The chemical problem posed by this site was one of mixed surfaces: a binder had to cover greasy and aromatic side chains on a helix while accommodating charged groups beside them. The target was a bacterial DUF2007 domain-containing protein, possibly one domain of a longer chain.

Target sequence: MAFSLFRVKYVPVYTAFDVNRAWIVQEKLLCNGIKASIEVESCTQADLCASKASYSVCVPGNKANKAKELLDK

The helix presented V19, N20, W23, I24, E27, L30 and C31. A loop containing G33, I34 and K35 followed, and then a strand with I38, E39 and V40. The binder was an antibody Fv, whose two chains were each numbered sequentially. Its residues carry the prefix H: (heavy) or L: (light); residues without a prefix belong to the target.

Starting sequence: VH: QVQLVQSGAEVKKPGSSVKVSCKASGYTLSSLIIHWVRQAPGQGLEWIGYIVPKVGMTEYNQKFKDKATITADESTNTAYMELSSLRSEDTAVYYCARLEAGRLYWGQGTLVTVSS VL: DIQMTQSPSTLSASVGDRVTITCSASSSVVILHWYQQKPGKAPKLLIYTVDNLASGVPARFSGSGSGTEFTLTISSLQPDDFATYYCHQANNSPYTFGQGTKVEVK

A model of the two together, with the target as the first chain:
Amino acid sequence: MAFSLFRVKYVPVYTAFDVNRAWIVQEKLLCNGIKASIEVESCTQADLCASKASYSVCVPGNKANKAKELLDK
Amino acid sequence: QVQLVQSGAEVKKPGSSVKVSCKASGYTLSSLIIHWVRQAPGQGLEWIGYIVPKVGMTEYNQKFKDKATITADESTNTAYMELSSLRSEDTAVYYCARLEAGRLYWGQGTLVTVSS
Amino acid sequence: DIQMTQSPSTLSASVGDRVTITCSASSSVVILHWYQQKPGKAPKLLIYTVDNLASGVPARFSGSGSGTEFTLTISSLQPDDFATYYCHQANNSPYTFGQGTKVEVK
Repeated sequence: MAFSLFRVKYVPVYTAFDVNRAWIVQEKLLCNGIKASIEVESCTQADLCASKASYSVCVPGNKANKAKELLDK
Repeated sequence: QVQLVQSGAEVKKPGSSVKVSCKASGYTLSSLIIHWVRQAPGQGLEWIGYIVPKVGMTEYNQKFKDKATITADESTNTAYMELSSLRSEDTAVYYCARLEAGRLYWGQGTLVTVSS
Repeated sequence: DIQMTQSPSTLSASVGDRVTITCSASSSVVILHWYQQKPGKAPKLLIYTVDNLASGVPARFSGSGSGTEFTLTISSLQPDDFATYYCHQANNSPYTFGQGTKVEVK
């Protein structure tokens, strides 16, 4: 069986328009044992988004519910 | 004030191992994420990995996965990095660091020299 | 893995010069830091998350950029600024550094 060939996909659990808030959330998740990355979602329709980027904190999909629970505390 | 104080310089022979310590003060180790970074002589900084002492979670740069083992002892407020099967190219200054949003604290560095 | 490339590798400058150092990432980053390092010492944080000045850092230092291209600027170089500078991404593991830029006296 080749189950070890697949990584768990990372999914967003928090989104912010301030990169420093996303970084603080990432650190909180890491401190509670949940690996986390930050992804940029650039708004390509500038007039609609006022050229604002959004920053998503992403975790392994099997940790998403636990992550959301920690962030709601 | 957080301080990270590292163990002293080491001179090691090829094939041996070394364990570098990093003692935190001003915070409990369980509230920190401790990173390890190396700098070979005349070279840049390389990220090795981190530990989350509260839960024991680690993550490693793949380059160092079979070289470095990062651990922590909450009772002594100390993180450790062990380097195995030392070679001359492992000669470097090794730093522990707390890379926190808005605040960064680096240990003073530990020189590990590997020579015959 | 996100590779970080700095330019130039070495820069000769005089006190009073405007110094610009660039950092290119192999993919988009947003958690991008700049450090200063002097020989025999640990790195010191200058700029965090692209453009935020760290506490105690002189205002002549500034950061800018987005996506994959980032810049550290020293508006008027001072004698204390001769050092090596590193960019660093903390978006994704492995948390990689640029290779460094040495700013030396002309």

All structures and outcomes described here were computed, the effect of each replacement being judged from a modelled complex and never from a binding measurement. Each design was compared with the parent sequence, meaning the best design so far.

The first design combined H:Y50Q, H:V52L and H:T58D, all in CDR-H2. As a result of these replacements, predicted affinity toward the target was lost, and the parent sequence was retained. In the parent, H:V52 packed against L30 and C31, while H:Y50 lightly touched L30 and K35 and H:T58 lightly touched K35. The variant gave no dependable placement, so its own contacts could not be read. Loss of the aromatic ring at H:50 may have contributed, but the three changes were not separated.

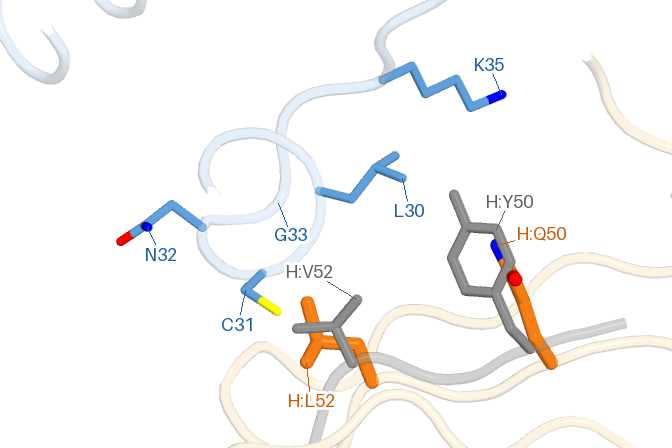
Close-up of H:V52L and H:Y50Q near target residues L30, C31, N32, G33 and K35, with the old side chains gray, the new ones orange and the target blue. Only one of the repeated predictions is pictured each time, with dashes for its possible hydrogen bonds; only those that persist from model to model count as bonds in the text.

The next design carried H:I33L in CDR-H1 and H:A101Q in CDR-H3. It was likely on par with the parent sequence, which was therefore kept. H:I33 had packed on L30 and C31; H:L33 kept only L30. H:Q101 preserved both the packing of H:A101 on W23 and its backbone hydrogen bond to E27. A backbone-to-backbone hydrogen bond between L:N91 and I38 disappeared. Leucine and isoleucine are equal in size and greasiness, which may explain why little changed at H:33.

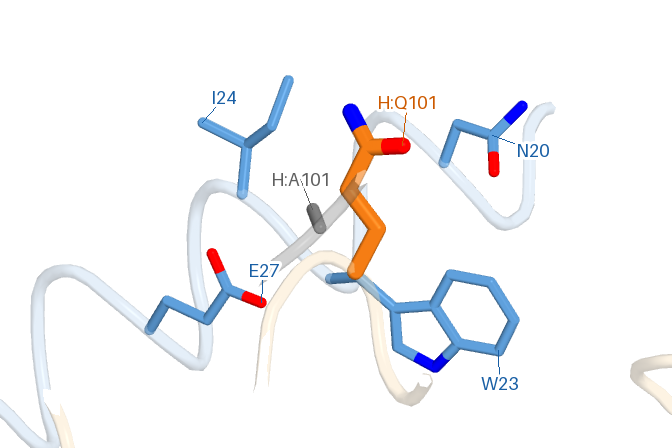
Close-up of H:A101Q beside target residues N20, W23, I24 and E27.

In the variant with H:E100F and H:A101L, both in CDR-H3, the binder's predicted hold on the target was stronger, and both replacements were carried forward. H:E100 had lightly touched W23 and E27, and H:F100 lightly touched E27 alone. H:L101 kept the backbone hydrogen bond to E27 but not the packing on W23. Some light-chain contacts also vanished, so the contact pattern did not account for the gain. One plausible inference is that removing the negative charge of H:E100 relieved repulsion from E27.

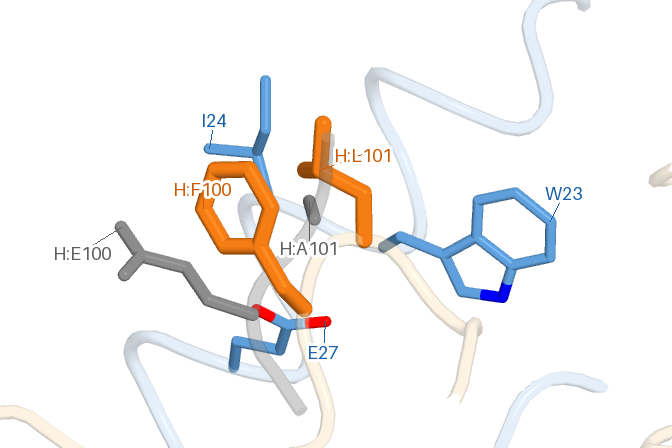
Close-up of H:A101L and H:E100F beside target residues W23, I24 and E27.

H:T58S in CDR-H2 was then joined with H:F100L and H:G102V in CDR-H3. Probably, this set left the binder holding the target much less tightly, and the parent sequence stood. The parent's backbone hydrogen bonds from H:T58 to K35 and from H:G102 to E27 were lost. In exchange, H:L100 formed a backbone hydrogen bond to W23, H:V102 packed on W23, and H:E59 formed a salt bridge with K35. The missing backbone bonds may have outweighed these additions, although no single replacement can be blamed.

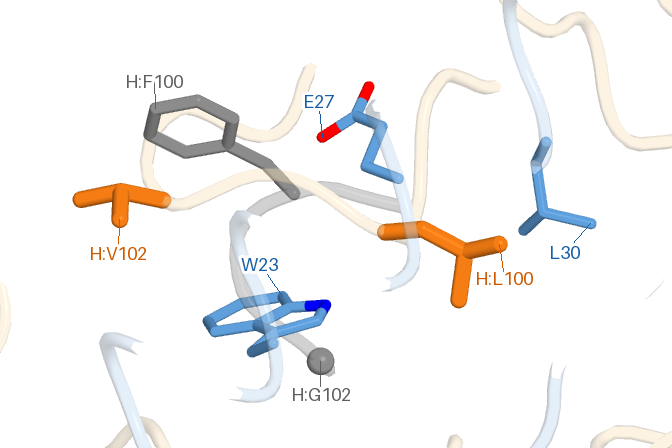
Close-up of H:F100L and H:G102V beside target residues W23, E27 and L30.

As a result of H:Y50I, H:T58S and H:L101Y, predicted affinity toward the target was largely lost, and the parent sequence remained. There, H:Y50 made light contact with L30 and K35, while H:T58 and H:L101 supplied backbone hydrogen bonds to K35 and E27. The model of the variant was too uncertain to show what replaced them. The bulkier, more polar tyrosine at H:101 may have fitted poorly, but the contacts could not confirm this.

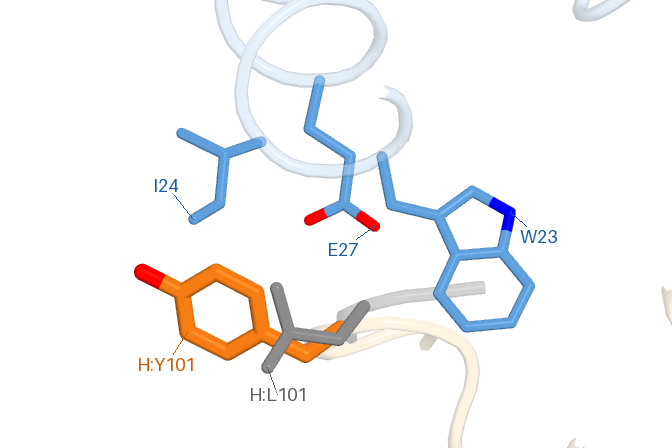
Close-up of H:L101Y, with the variant laid onto the earlier design's pose, beside target residues W23, I24 and E27.

H:V55I, a lone replacement in CDR-H2, gave a binder likely much poorer than the parent sequence, which was left unchanged. Both valine and isoleucine packed on G33, so the listed contacts did not reveal the cause. The extra carbon of isoleucine may simply have been too bulky there.

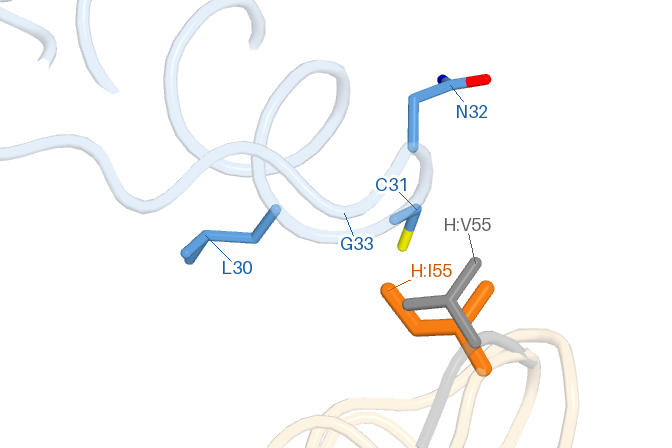
Close-up of H:V55I beside target residues L30, C31, N32 and G33.

In the variant with H:I33V in CDR-H1 and H:G102N in CDR-H3, the binder's predicted hold on the target was far weaker, and neither replacement was kept. H:I33 had packed on E27, L30 and C31, whereas the shorter H:V33 only brushed C31. H:N102 retained the backbone hydrogen bond to E27 and added packing on W23. The smaller side chain at H:33 probably left part of the helix uncovered, though the effect of H:G102N was not isolated.

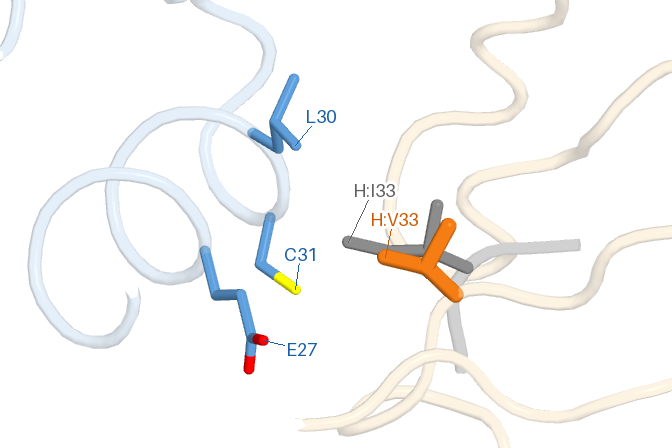
Close-up of H:I33V beside target residues E27, L30 and C31.

Probably, L:N91Q, made alone in CDR-L3, left the binder holding the target more tightly, and it entered the parent sequence. L:N91 had made only slight contact with I38 and V40; L:Q91 packed on V40. Glutamine is one carbon longer than asparagine, and that added length may have allowed the fuller contact.

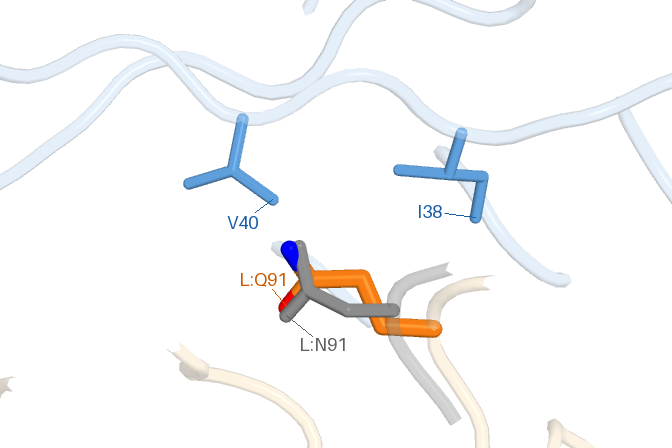
Close-up of L:N91Q beside target residues I38 and V40.

As a result of H:L101I in CDR-H3 and L:T49W in CDR-L2, predicted affinity toward the target fell sharply, and the parent sequence was retained. In that parent, H:L101 packed on W23 and I24 and made its backbone hydrogen bond to E27. H:I101 kept all but the I24 contact. L:W49 packed on V19, N20 and W23, where L:T49 had only grazed V19 and W23, yet the backbone hydrogen bond from H:T58 to K35 was lost. Isoleucine's different branching may have cost the I24 contact; the added tryptophan packing evidently did not compensate.

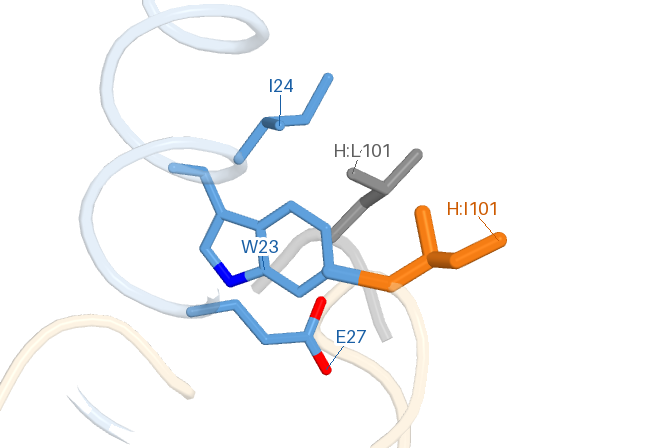
Close-up of H:L101I beside target residues W23, I24 and E27.

H:L101P and H:R103K, both in CDR-H3, together gave a binder likely much poorer than the parent sequence, which was kept. H:P101 still packed on W23 but lost I24 and the backbone hydrogen bond to E27. H:K103 lost the light contacts of H:R103 with N20 and W23. Backbone hydrogen bonds from H:G102 to E27 and H:T58 to K35 also vanished, while L:T49 gained a hydrogen bond to N20. Proline's rigid ring may have disturbed the loop's backbone, but H:R103K came with it.

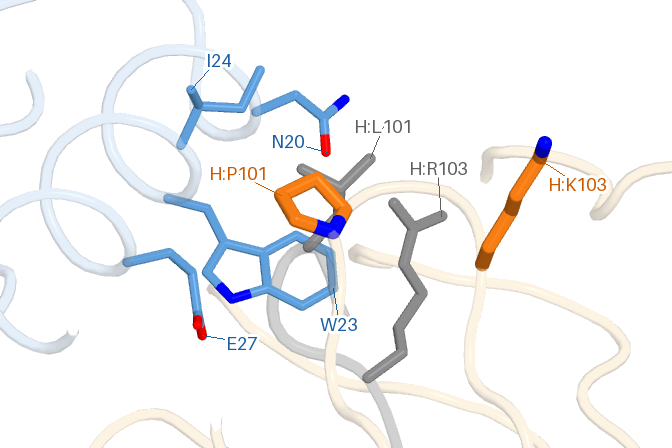
Close-up of H:L101P and H:R103K beside target residues N20, W23, I24 and E27.

In the variant with H:M57W and H:T58E, neighbors in CDR-H2, the binder's predicted hold on the target was far weaker, and the parent sequence stayed in place. H:W57 packed on the same residues as H:M57, namely L30, G33, I34 and K35. H:E58, however, lacked the backbone hydrogen bond that H:T58 made to K35. Losing that bond may have mattered more than placing a negative charge near a lysine.

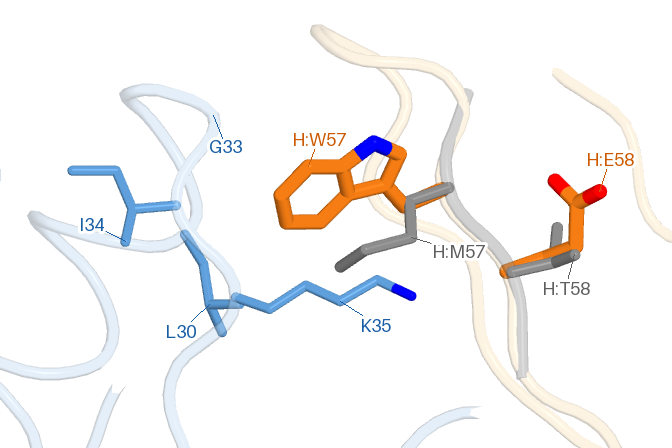
Close-up of H:M57W and H:T58E, with the old binder laid onto the new pose, beside target residues L30, G33, I34 and K35.

Probably, H:Y50R and H:M57L in CDR-H2, with H:L101Q in CDR-H3, left the binder holding the target much less tightly; none was adopted. The parent had light contact from H:Y50 to L30 and K35, broad packing from H:M57 across L30, G33, I34 and K35, and H:L101 against W23 and I24. No reliable arrangement emerged for the variant. Arginine at H:50 may have been repelled by the like charge of K35, but this explains at most part of the result.

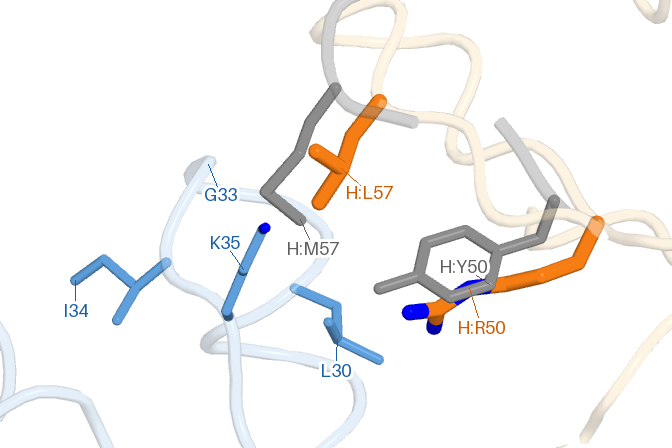
Close-up of H:M57L and H:Y50R beside target residues L30, G33, I34 and K35.

As a result of H:I33A in CDR-H1 and H:L99I in CDR-H3, predicted affinity toward the target was largely lost, and the parent sequence was unchanged. H:I33 had packed on E27, L30 and C31, and H:L99 on E27. The variant's placement was again too uncertain for its contacts to be trusted. Alanine is much smaller than isoleucine and probably could not fill the same space, though the share due to H:L99I is unknown.

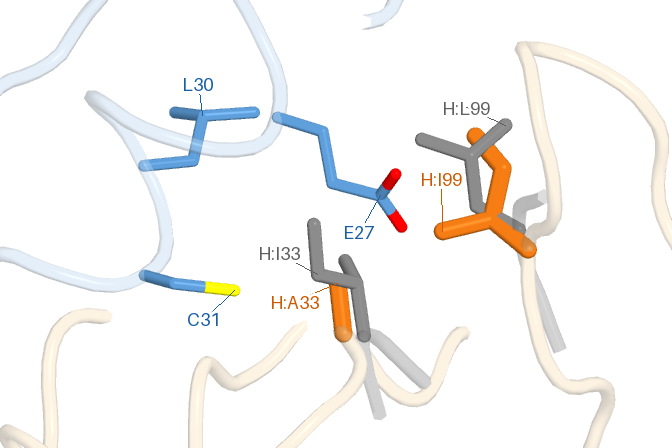
Close-up of H:I33A and H:L99I beside target residues E27, L30 and C31.

H:P53L in CDR-H2 and L:N92Y in CDR-L3 together gave a binder likely better than the parent sequence, and both were carried forward. Position H:53 had no steady target contact before or after. L:N92 likewise had none, but L:Y92 formed a hydrogen bond to E39. The larger tyrosine, still polar at its tip, may have reached the acidic residue, although the pair was never separated.

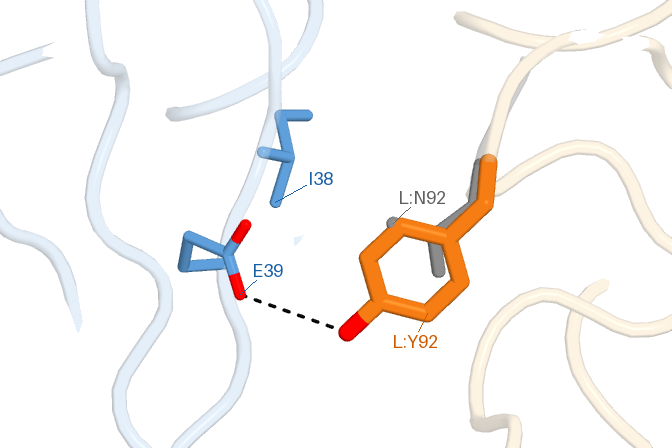
Close-up of L:N92Y beside target residues I38 and E39.

In the variant with H:S31E in CDR-H1, L:I31L in CDR-L1 and L:Y48L in the light-chain framework, the binder's predicted hold on the target was stronger, and all three replacements were adopted. H:S31 had packed on C31, which H:E31 touched only lightly. L:I31 had packed on V19, W23 and I38; L:L31 kept I38 alone. L:L48 packed on W23, as L:Y48 had. Contacts were fewer overall, so they did not explain the gain or show which replacement produced it.

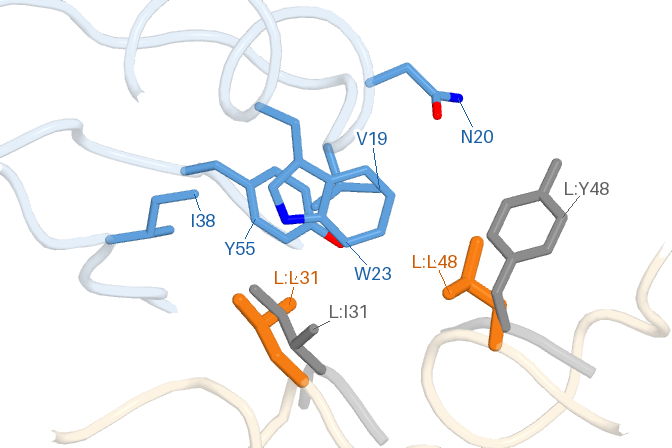
Close-up of L:I31L and L:Y48L beside target residues V19, N20, W23, I38 and Y55.

This last design was the overall best, and was predicted to bind far better than the starting sequence.

Final sequence: VH: QVQLVQSGAEVKKPGSSVKVSCKASGYTLSELIIHWVRQAPGQGLEWIGYIVLKVGMTEYNQKFKDKATITADESTNTAYMELSSLRSEDTAVYYCARLFLGRLYWGQGTLVTVSS VL: DIQMTQSPSTLSASVGDRVTITCSASSSVVLLHWYQQKPGKAPKLLILTVDNLASGVPARFSGSGSGTEFTLTISSLQPDDFATYYCHQAQYSPYTFGQGTKVEVK

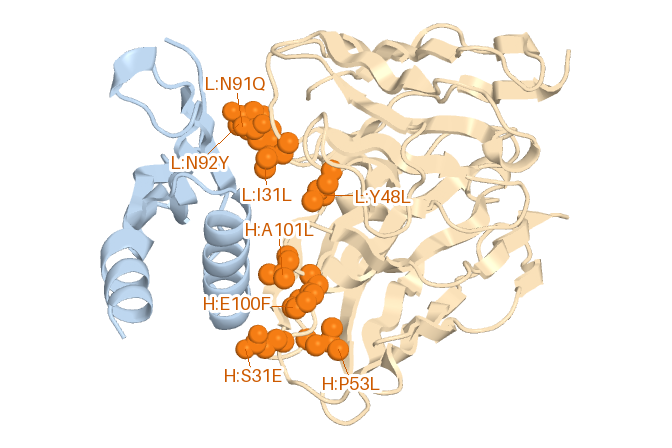
The whole final complex, with the target pale blue, the binder pale orange and the side chains that differ from the start shown as orange spheres.

Taken together, the predictions favored a binder that covers the helix with well-fitted greasy side chains and holds its edges through the backbone. At H:33, isoleucine packed on E27, L30 and C31; leucine appeared tolerable, while designs with valine or alanine fared much worse, always alongside another change. H:V52 and H:M57 covered L30 and its surroundings, and no design replacing either improved. At H:55, valine was clearly preferred to isoleucine, which was tested alone.

In CDR-H3, leucine at H:101 arrived with phenylalanine at H:100 in an improved design, and later designs with tyrosine, isoleucine, proline or glutamine at H:101 all fell far behind. The predictions also favored keeping H:T58 and H:G102, whose backbones bonded to K35 and E27, although their replacements were never tested alone. H:Y50 likewise had no successful substitute.

On the light chain, the clearest lesson was glutamine at L:91, packed on V40. Tyrosine at L:92, bonded to E39, and leucines at L:31 and L:48, against I38 and W23, were favored only as parts of combinations. What the predictions advised against was trimming H:33, adding bulk at H:55, or counting contacts alone: several designs gained new ones and were still predicted to bind far less well.